# Reading a minibinder's interface with a pentapeptide repeat protein

The surface this binder covers belongs to a pentapeptide repeat-containing protein from an unclassified Chloroflexota bacterium. It is made mostly of loops, which display a mixture of aromatic, polar and charged side chains.

The target sequence: MIVPYQALTEIIELHKKYLSGQEGGIKACLKGAELYGANLTGVNLAEADLQEASLKRSLLWGANLESADFKGANFKRANMEEANLKNACLEGAHLKGANLYQADLRGANLANADLEDAVFEASHYNAKTIWPEKFDPIAAGSIYDND

The starting binder, 94 residues long: SKGDTVVPQIFAMIGKVMQAAVESESDEPTEFTLDGTATSPDGTEYPVTVTIIKDGDKHTLTVVVDNYDKLSDDQKRRIDRGVSLINPTKDDNN

Folding the sequences together gives this model.
Amino acid sequence: MIVPYQALTEIIELHKKYLSGQEGGIKACLKGAELYGANLTGVNLAEADLQEASLKRSLLWGANLESADFKGANFKRANMEEANLKNACLEGAHLKGANLYQADLRGANLANADLEDAVFEASHYNAKTIWPEKFDPIAAGSIYDND
Amino acid sequence: SKGDTVVPQIFAMIGKVMQAAVESESDEPTEFTLDGTATSPDGTEYPVTVTIIKDGDKHTLTVVVDNYDKLSDDQKRRIDRGVSLINPTKDDNN
Repeated sequence: MIVPYQALTEIIELHKKYLSGQEGGIKACLKGAELYGANLTGVNLAEADLQEASLKRSLLWGANLESADFKGANFKRANMEEANLKNACLEGAHLKGANLYQADLRGANLANADLEDAVFEASHYNAKTIWPEKFDPIAAGSIYDND
Repeated sequence: SKGDTVVPQIFAMIGKVMQAAVESESDEPTEFTLDGTATSPDGTEYPVTVTIIKDGDKHTLTVVVDNYDKLSDDQKRRIDRGVSLINPTKDDNN
């Protein structure tokens, strides 16, 4: 783990101010961060930049990741159960063995993502969601929503 | 989450113990334990003990849930899956 928890806590607090429009808010920039095993349960990282971050085995249960940029991020064996990934960019992300049970993937871009052994049961997607070539979300147990 | 509150409560407990373990600076094997209770909407209580043993970069997670047999098969599967994501496997490479 390269990002100290104290620094991560401060980044998240400033990001909350950014999202609410409070003075002194700073959009989280965790591009290329090493976040192996990080506890991000229930955090709000909507719109954050996590391109190429290592989130292997991280705890993202119920996190708000809406519109976050995860291009090329590594989620191997991450727990993303019930995460909000609406409109998130997961292009080229590594999701091998990740748990996305009941995650919201509506509008998410998963083009070229590695979804091997990932769990999508009871997740949600819509017409705007982009899946990797030859991936069948219905066979994986994902639920199509019209919106 | 729709319908179930027990599994999220257990994972919240796991997150707290994992944070304590990751923040530890000890060079010796160290055990971190949290006792709590997950409660379903119908009032059924599930006493939970979460233990992490940190040994260097390894974390070994144990979750004991009283009344485990009262959980649905779906709840059991979700708990077991979440625990397995943290524990090392024989095929686990960086």

Every structure here is computed, and every verdict on binding comes from those models rather than from measurement. Each step mutates the parent sequence, meaning the best design so far, and is judged against it.

## Step 1: Lys2Leu

Does the Lys2Leu variant bind the target less well than the parent sequence?

Prediction: No, about as well.

The mutation replaces a positive charge with a hydrophobic side chain in a loop at the binder's N-terminus. Neither version can be placed reliably on the target, so there are no contacts to compare. The starting sequence remains the parent.

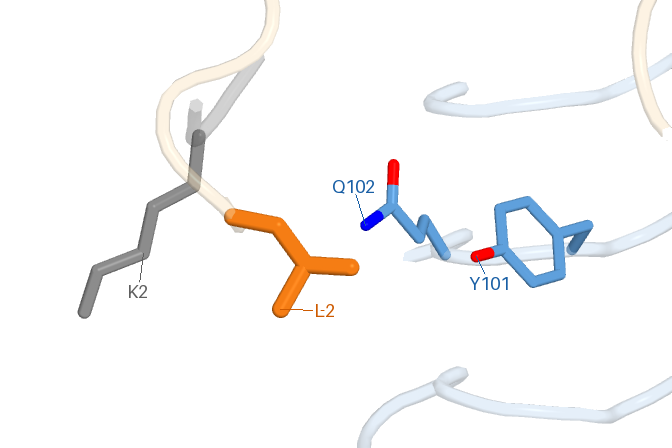
Lys2Leu with target Tyr101 and Gln102; in all close-ups the old side chain is gray, the new one orange and the target's residues blue. Dashes in these pictures mark polar contacts in a single prediction; some don't hold up in repeat predictions, and the text doesn't count them.

## Step 2: Leu85Ala and Asp92Gln

Is binding to the target diminished in the variant carrying Leu85Ala and Asp92Gln?

Prediction: Yes, diminished.

The binder loses hydrophobic bulk in helix 2 and a negative charge in its C-terminal loop. Its position on the target stays uncertain, and the loss cannot be assigned to either mutation. Both are dropped.

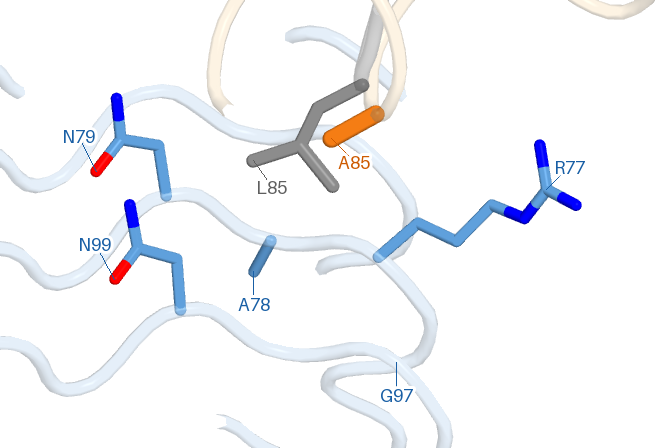
Leu85Ala with target Arg77, Ala78, Asn79, Gly97 and Asn99.

## Step 3: Leu85Phe

What effect does Leu85Phe have on the binder's affinity for the target?

Prediction: Affinity decreases.

The same helix 2 position now takes a larger, flatter side chain, again without a trustworthy docked model. Hydrophobicity alone is apparently not enough here, and leucine stays.

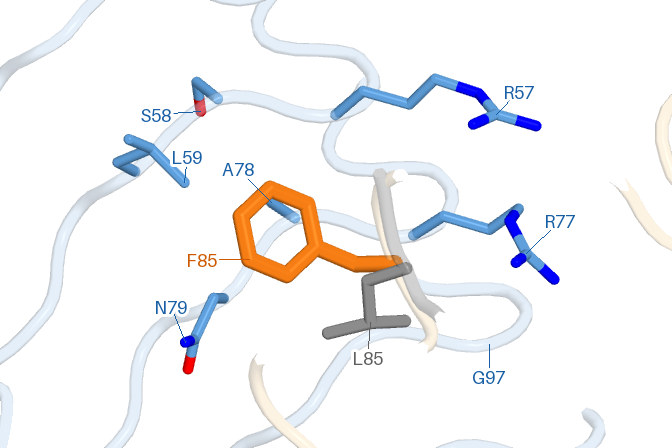
Leu85Phe with target Arg57, Leu59, Arg77, Asn79 and neighboring residues.

## Step 4: Arg78Tyr

Would you expect Arg78Tyr to help this binder engage the target?

Prediction: No, it should hinder engagement.

A flexible, positive side chain in helix 2 becomes a neutral ring. The charge may matter, but with neither version settling into a dependable position, no contact explains the result. Arginine is retained.

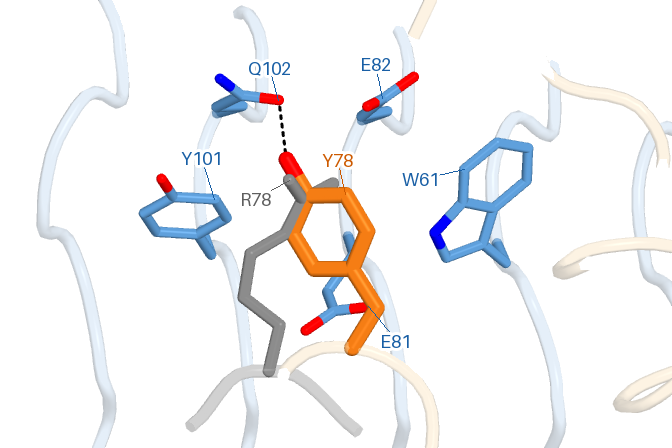
Arg78Tyr with target Trp61, Glu81, Glu82, Tyr101 and Gln102.

## Step 5: Phe11Tyr

In which direction, if any, does binding move in the Phe11Tyr variant?

Prediction: Upward; binding improves.

For the first time, the binder adopts a credible position. Tyr11, in helix 1, rests against target Trp61, Asn79 and Glu81 and forms a hydrogen bond with Glu81. Tyrosine adds only a hydroxyl to phenylalanine, which suggests that this partly polar patch prefers a side chain with a polar group. The variant becomes the parent sequence.

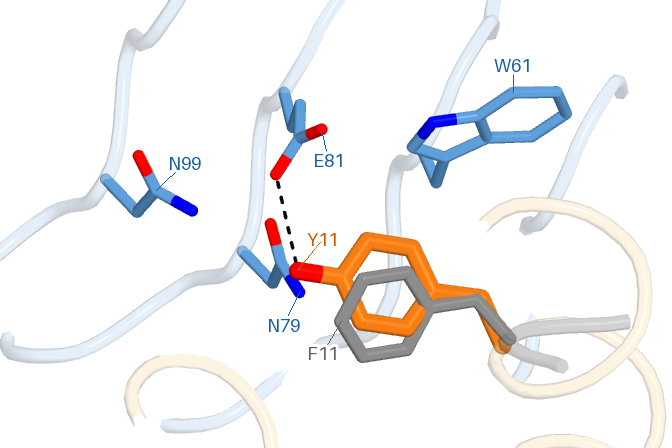
Phe11Tyr with target Trp61, Asn79, Glu81 and Asn99.

## Step 6: Thr89Asp

Does the Thr89Asp variant bind less well than the parent sequence?

Prediction: No, about as well.

Thr89, in the binder's C-terminal loop, only grazes target Arg57 and Arg77. Aspartate forms a salt bridge with that Arg77, and binder Asp92 gains one with target Lys76. The charges match, but exposed ion pairs often barely repay the cost of shedding water and ordering a loop, which may be the case here. The parent is unchanged.

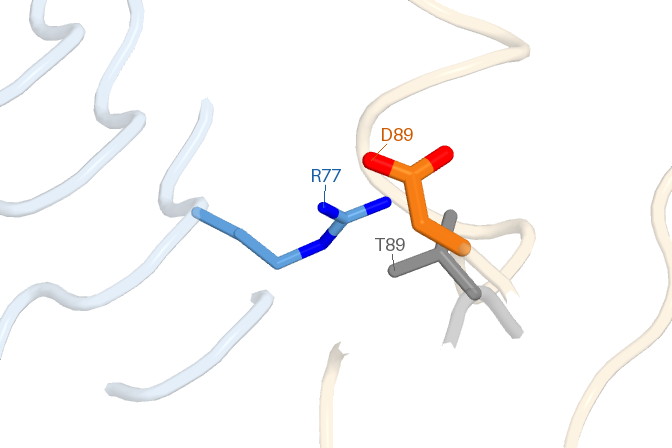
Thr89Asp with target Arg77.

## Step 7: Leu85Ala

Is binding diminished in the Leu85Ala variant?

Prediction: Yes, diminished.

Binder Leu85 lies against target Arg77 and Asn79 while its backbone hydrogen-bonds to target Arg57. With alanine, the binder loses its well-defined placement. Since phenylalanine also fares worse in step 3, the site seems to need something of leucine's size and shape. Leu85 stays.

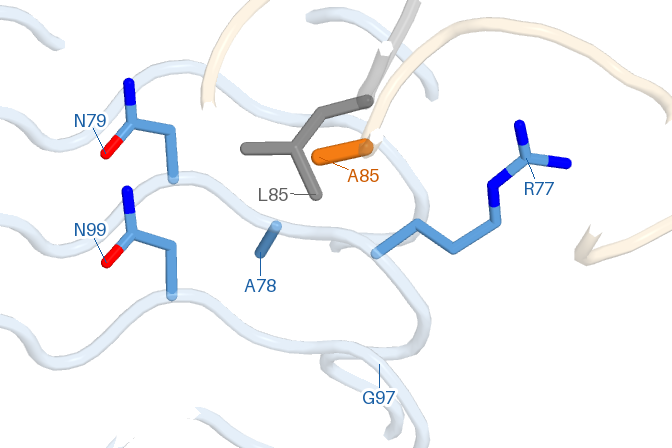
Leu85Ala with target Arg77, Ala78, Asn79, Gly97 and Asn99.

## Step 8: Tyr11Asn

How does Tyr11Asn affect affinity for the target?

Prediction: It has no discernible effect.

Asparagine still touches target Trp61 but gives up the contacts with Asn79 and Glu81, including the hydrogen bond. That bond therefore looks dispensable. Polarity, which tyrosine and asparagine have and phenylalanine lacks, may be what counts at binder position 11. The parent keeps tyrosine.

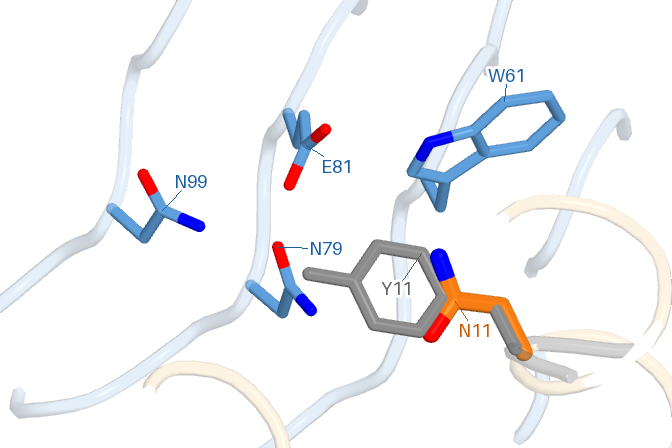
Tyr11Asn with target Trp61, Asn79, Glu81 and Asn99.

## Step 9: Asp74Glu

Would you expect Asp74Glu to help the binder engage the target?

Prediction: No, engagement seems unaffected.

Both acids at this helix 2 position hydrogen-bond to target Tyr101, so the extra methylene seems easy to accommodate. Elsewhere, the backbone of binder Ile86 loses its hydrogen bond to target Arg57, at no evident cost. The mutation is not carried forward.

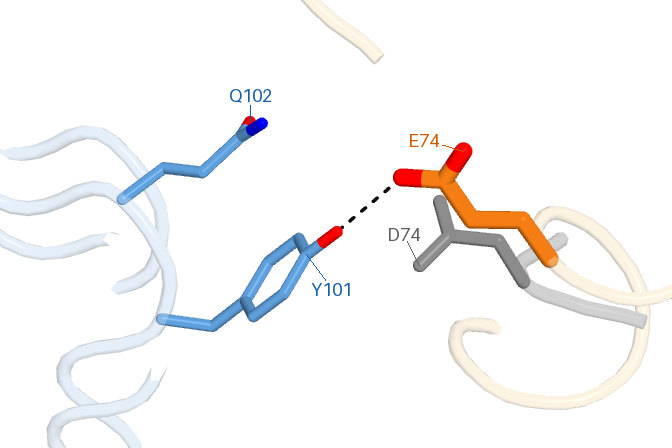
Asp74Glu with target Tyr101 and Gln102.

## Step 10: Ile86Lys

Which way, if at all, does binding shift in the Ile86Lys variant?

Prediction: Downward; binding deteriorates sharply.

In the parent, this helix 2 residue hydrogen-bonds to target Arg57 through its backbone. With lysine, the model no longer places the binder with confidence. Step 9 suggests that the bond itself is expendable, so likelier causes are a positive charge near the target's arginine or the loss of hydrophobic support within the binder. Ile86 is kept.

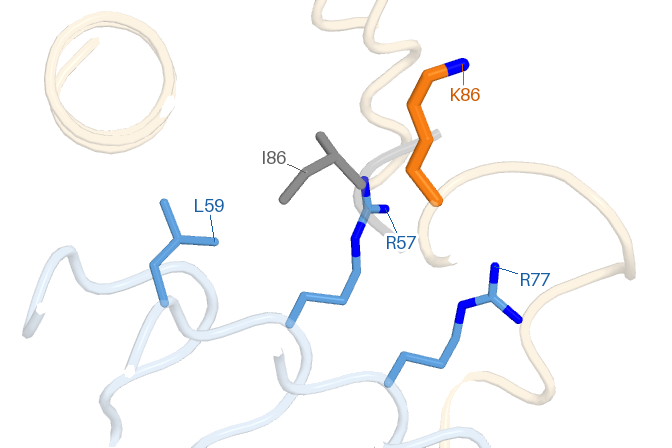
Ile86Lys with target Arg57, Leu59 and Arg77.

## Step 11: Gly82Leu

Does the Gly82Leu variant bind less well than the parent sequence?

Prediction: Yes, less well.

Gly82, in helix 2, makes only glancing contact with target Asn79. Leucine presses against that residue, but the backbones of binder Leu85 and Ile86 both lose their hydrogen bonds to target Arg57. The added bulk probably props the helix away from the surface, and glycine stays.

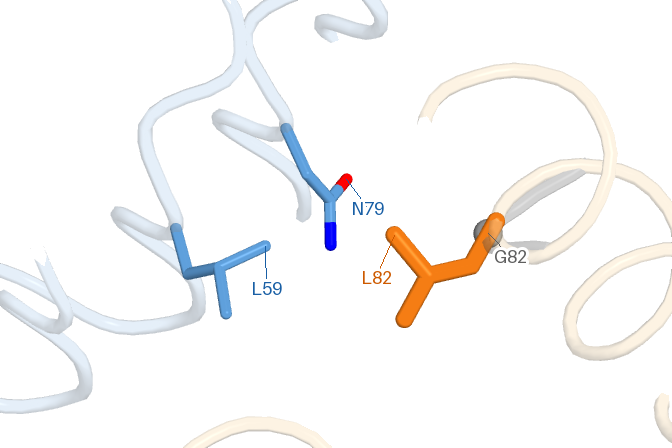
Gly82Leu with target Leu59 and Asn79.

## Step 12: Asp74Glu and Ser84Lys

Is binding diminished when Asp74Glu is combined with Ser84Lys?

Prediction: No, it is essentially undiminished.

Binder Glu74 again preserves the hydrogen bond to target Tyr101. Further along helix 2, position 84 bonds to target Arg77 through its backbone, which lysine supplies just as serine does. That may explain the tolerance. Neither mutation is adopted.

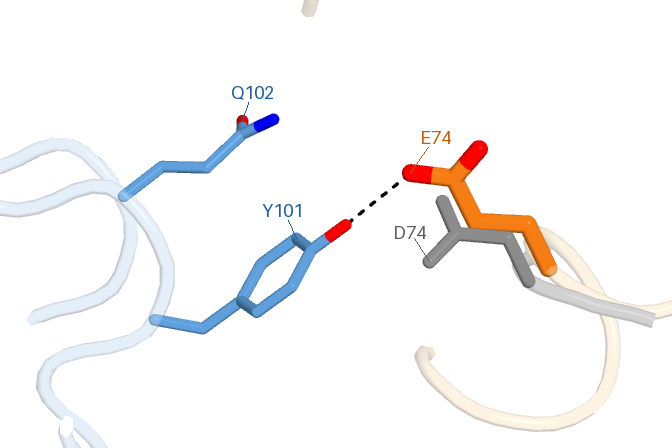
Asp74Glu with target Tyr101 and Gln102.

## Step 13: Thr89Ser

What does Thr89Ser do to affinity for the target?

Prediction: Nothing discernible.

Serine turns threonine's light touch on target Arg57 and Arg77 into a hydrogen bond with Arg77. As in step 6, a new polar contact from this binder loop brings no clear benefit, so the parent stands.

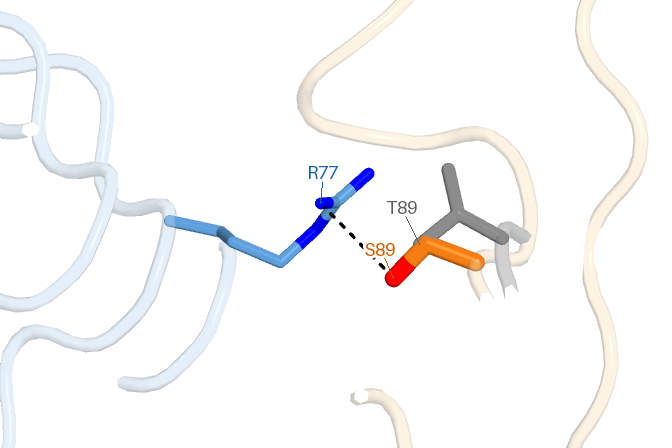
Thr89Ser with target Arg77.

## Step 14: Ala12Phe and Lys16Glu

Would you expect Ala12Phe and Lys16Glu together to help the binder engage the target?

Prediction: Yes, they should help a great deal.

Both sit in helix 1. Ala12 has no consistent contact, whereas phenylalanine reaches target Thr41. Lys16 only brushes target Asn39, whereas glutamate hydrogen-bonds to it. Meanwhile, binder Met18 loses contact with target Leu59, and binder Val22 with target Gly37.

The ring plausibly covers unused surface while the carboxylate accepts a bond from the asparagine's amide, but their contributions cannot be separated. Both enter the parent sequence.

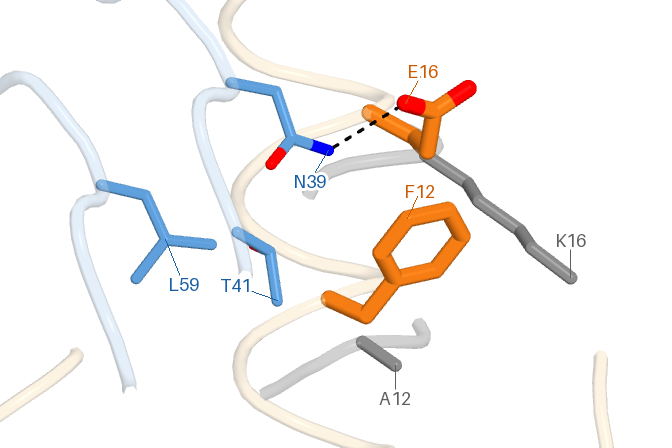
Ala12Phe and Lys16Glu with target Asn39, Thr41 and Leu59.

## Step 15: Pro8Glu

In which direction, if any, does Pro8Glu move binding?

Prediction: Downward, and by a large margin.

Proline and glutamate both lie against target Trp61, so the contacts alone do not explain the drop. Proline's nonpolar ring may suit the indole better than a charged group does, and its rigidity may help shape the start of helix 1. Pro8 remains.

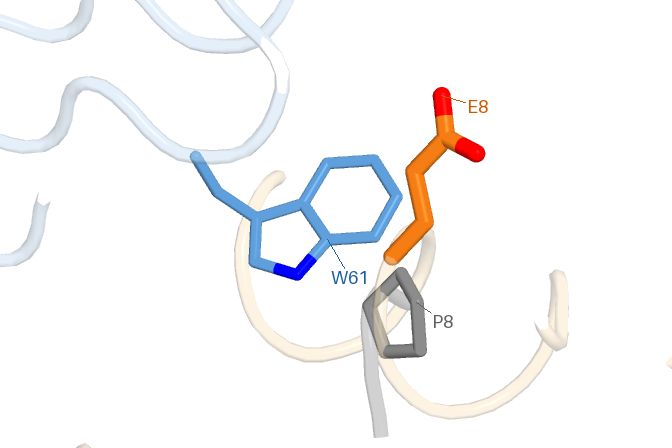
Pro8Glu with target Trp61.

## Step 16: Gly15Ala and Arg77Glu

Does the variant with Gly15Ala and Arg77Glu bind less well than the parent sequence?

Prediction: Yes, less well.

In helix 1, alanine makes fuller contact with target Asn39 and Leu59 than glycine does. In helix 2, reversing the charge of the binder's own Arg77 removes its salt bridge with target Glu121. The lost ion pair is a plausible cause, but crowding at position 15 could also contribute. Both mutations are discarded.

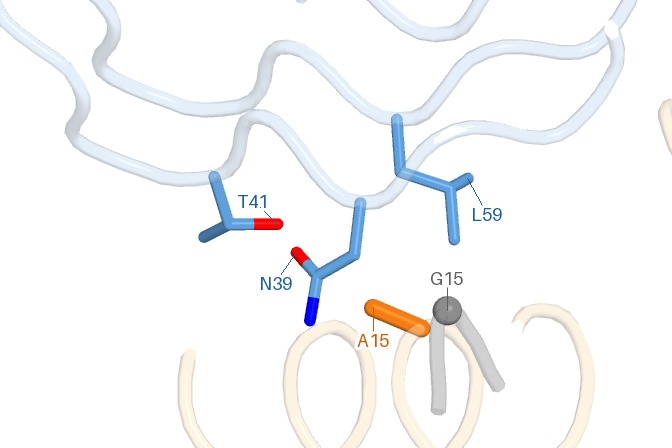
Gly15Ala with target Asn39, Thr41 and Leu59.

## Step 17: Phe12Leu and Asp57Tyr

Is binding diminished in the variant carrying Phe12Leu and Asp57Tyr?

Prediction: Yes, diminished.

Binder Leu12 still meets target Thr41. In a binder loop, Asp57 skims target Tyr36, and its tyrosine replacement skims both Tyr36 and Arg57. Binder Val22 regains target Gly37, but Glu16 loses its hydrogen bond to target Asn39. Helix 1 may be sitting differently, though neither mutation can be singled out. The parent is retained.

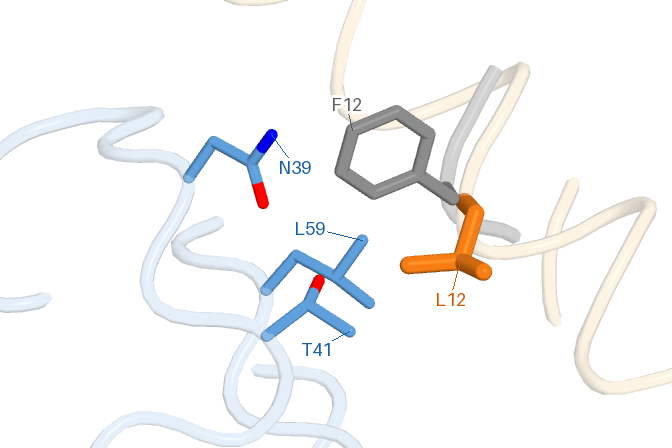
Phe12Leu with target Asn39, Thr41 and Leu59.

## Step 18: Asp92Gly

What effect does Asp92Gly have on affinity for the target?

Prediction: Affinity increases.

Binder Asp92 forms salt bridges with target Arg57 and Arg77, while glycine makes no lasting contact. The lost contacts do not account for a gain; perhaps a more flexible loop lets the binder's tail settle more comfortably. The mutation is carried forward.

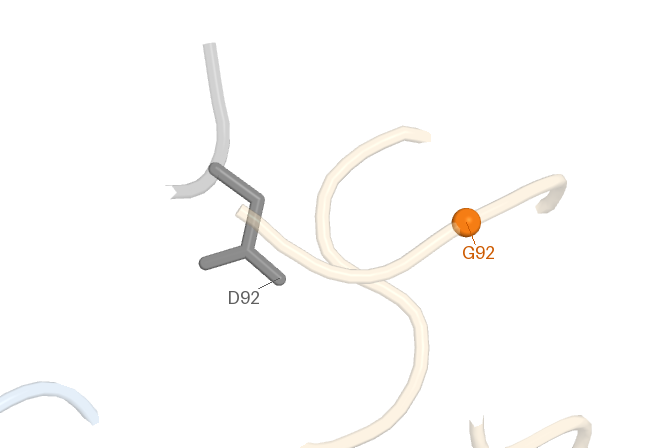
Asp92Gly, with the old binder superimposed on the new pose and no target residue near enough to draw.

## What the target wants from a binder

The best design overall comes from step 18 and carries Phe11Tyr, Ala12Phe, Lys16Glu and Asp92Gly. It has a confidently modelled interface and is predicted to bind far better than the starting sequence.

The final sequence: SKGDTVVPQIYFMIGEVMQAAVESESDEPTEFTLDGTATSPDGTEYPVTVTIIKDGDKHTLTVVVDNYDKLSDDQKRRIDRGVSLINPTKDGNN

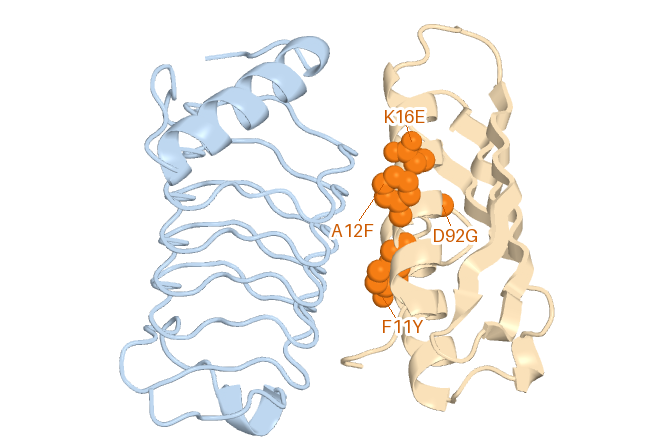
The whole final complex, with the target pale blue, the binder pale orange and side chains that differ from the start as orange spheres.

Two binder helices carry the modelled interface. On helix 1, the predictions favor proline at position 8 against target Trp61, and a side chain with a polar group at 11, where tyrosine touches target Leu59, Trp61, Asn79 and Glu81. They also favor Phe12 and Glu16 as a pair, over target Thr41 and Asn39. Binder Met18, Gln19 and Val22, none of them varied, extend the contact across target Tyr5, Tyr36, Gly37, Asn39 and Arg57.

On helix 2, either acid at position 74 can bond to target Tyr101. Positive side chains appear suited to 77 and 78, which pair with target Glu121 and Glu81 respectively, while binder Arg81 rests on target Asn99 and Val119. The predictions favor glycine at 82, isoleucine at 86, and leucine at 85, which fits against target Arg77, Asn79 and Asn99. The backbones of binder residues 84, 85 and 94 add hydrogen bonds to target Arg77, Arg57 and Lys76 respectively.

The models argue against glutamate at binder position 8, bulk at 82, a much smaller or aromatic residue at 85, and lysine at 86. They also give no reason to chase salt bridges from the C-terminal loop: adding them brings no predicted gain, and glycine is favored over aspartate at 92.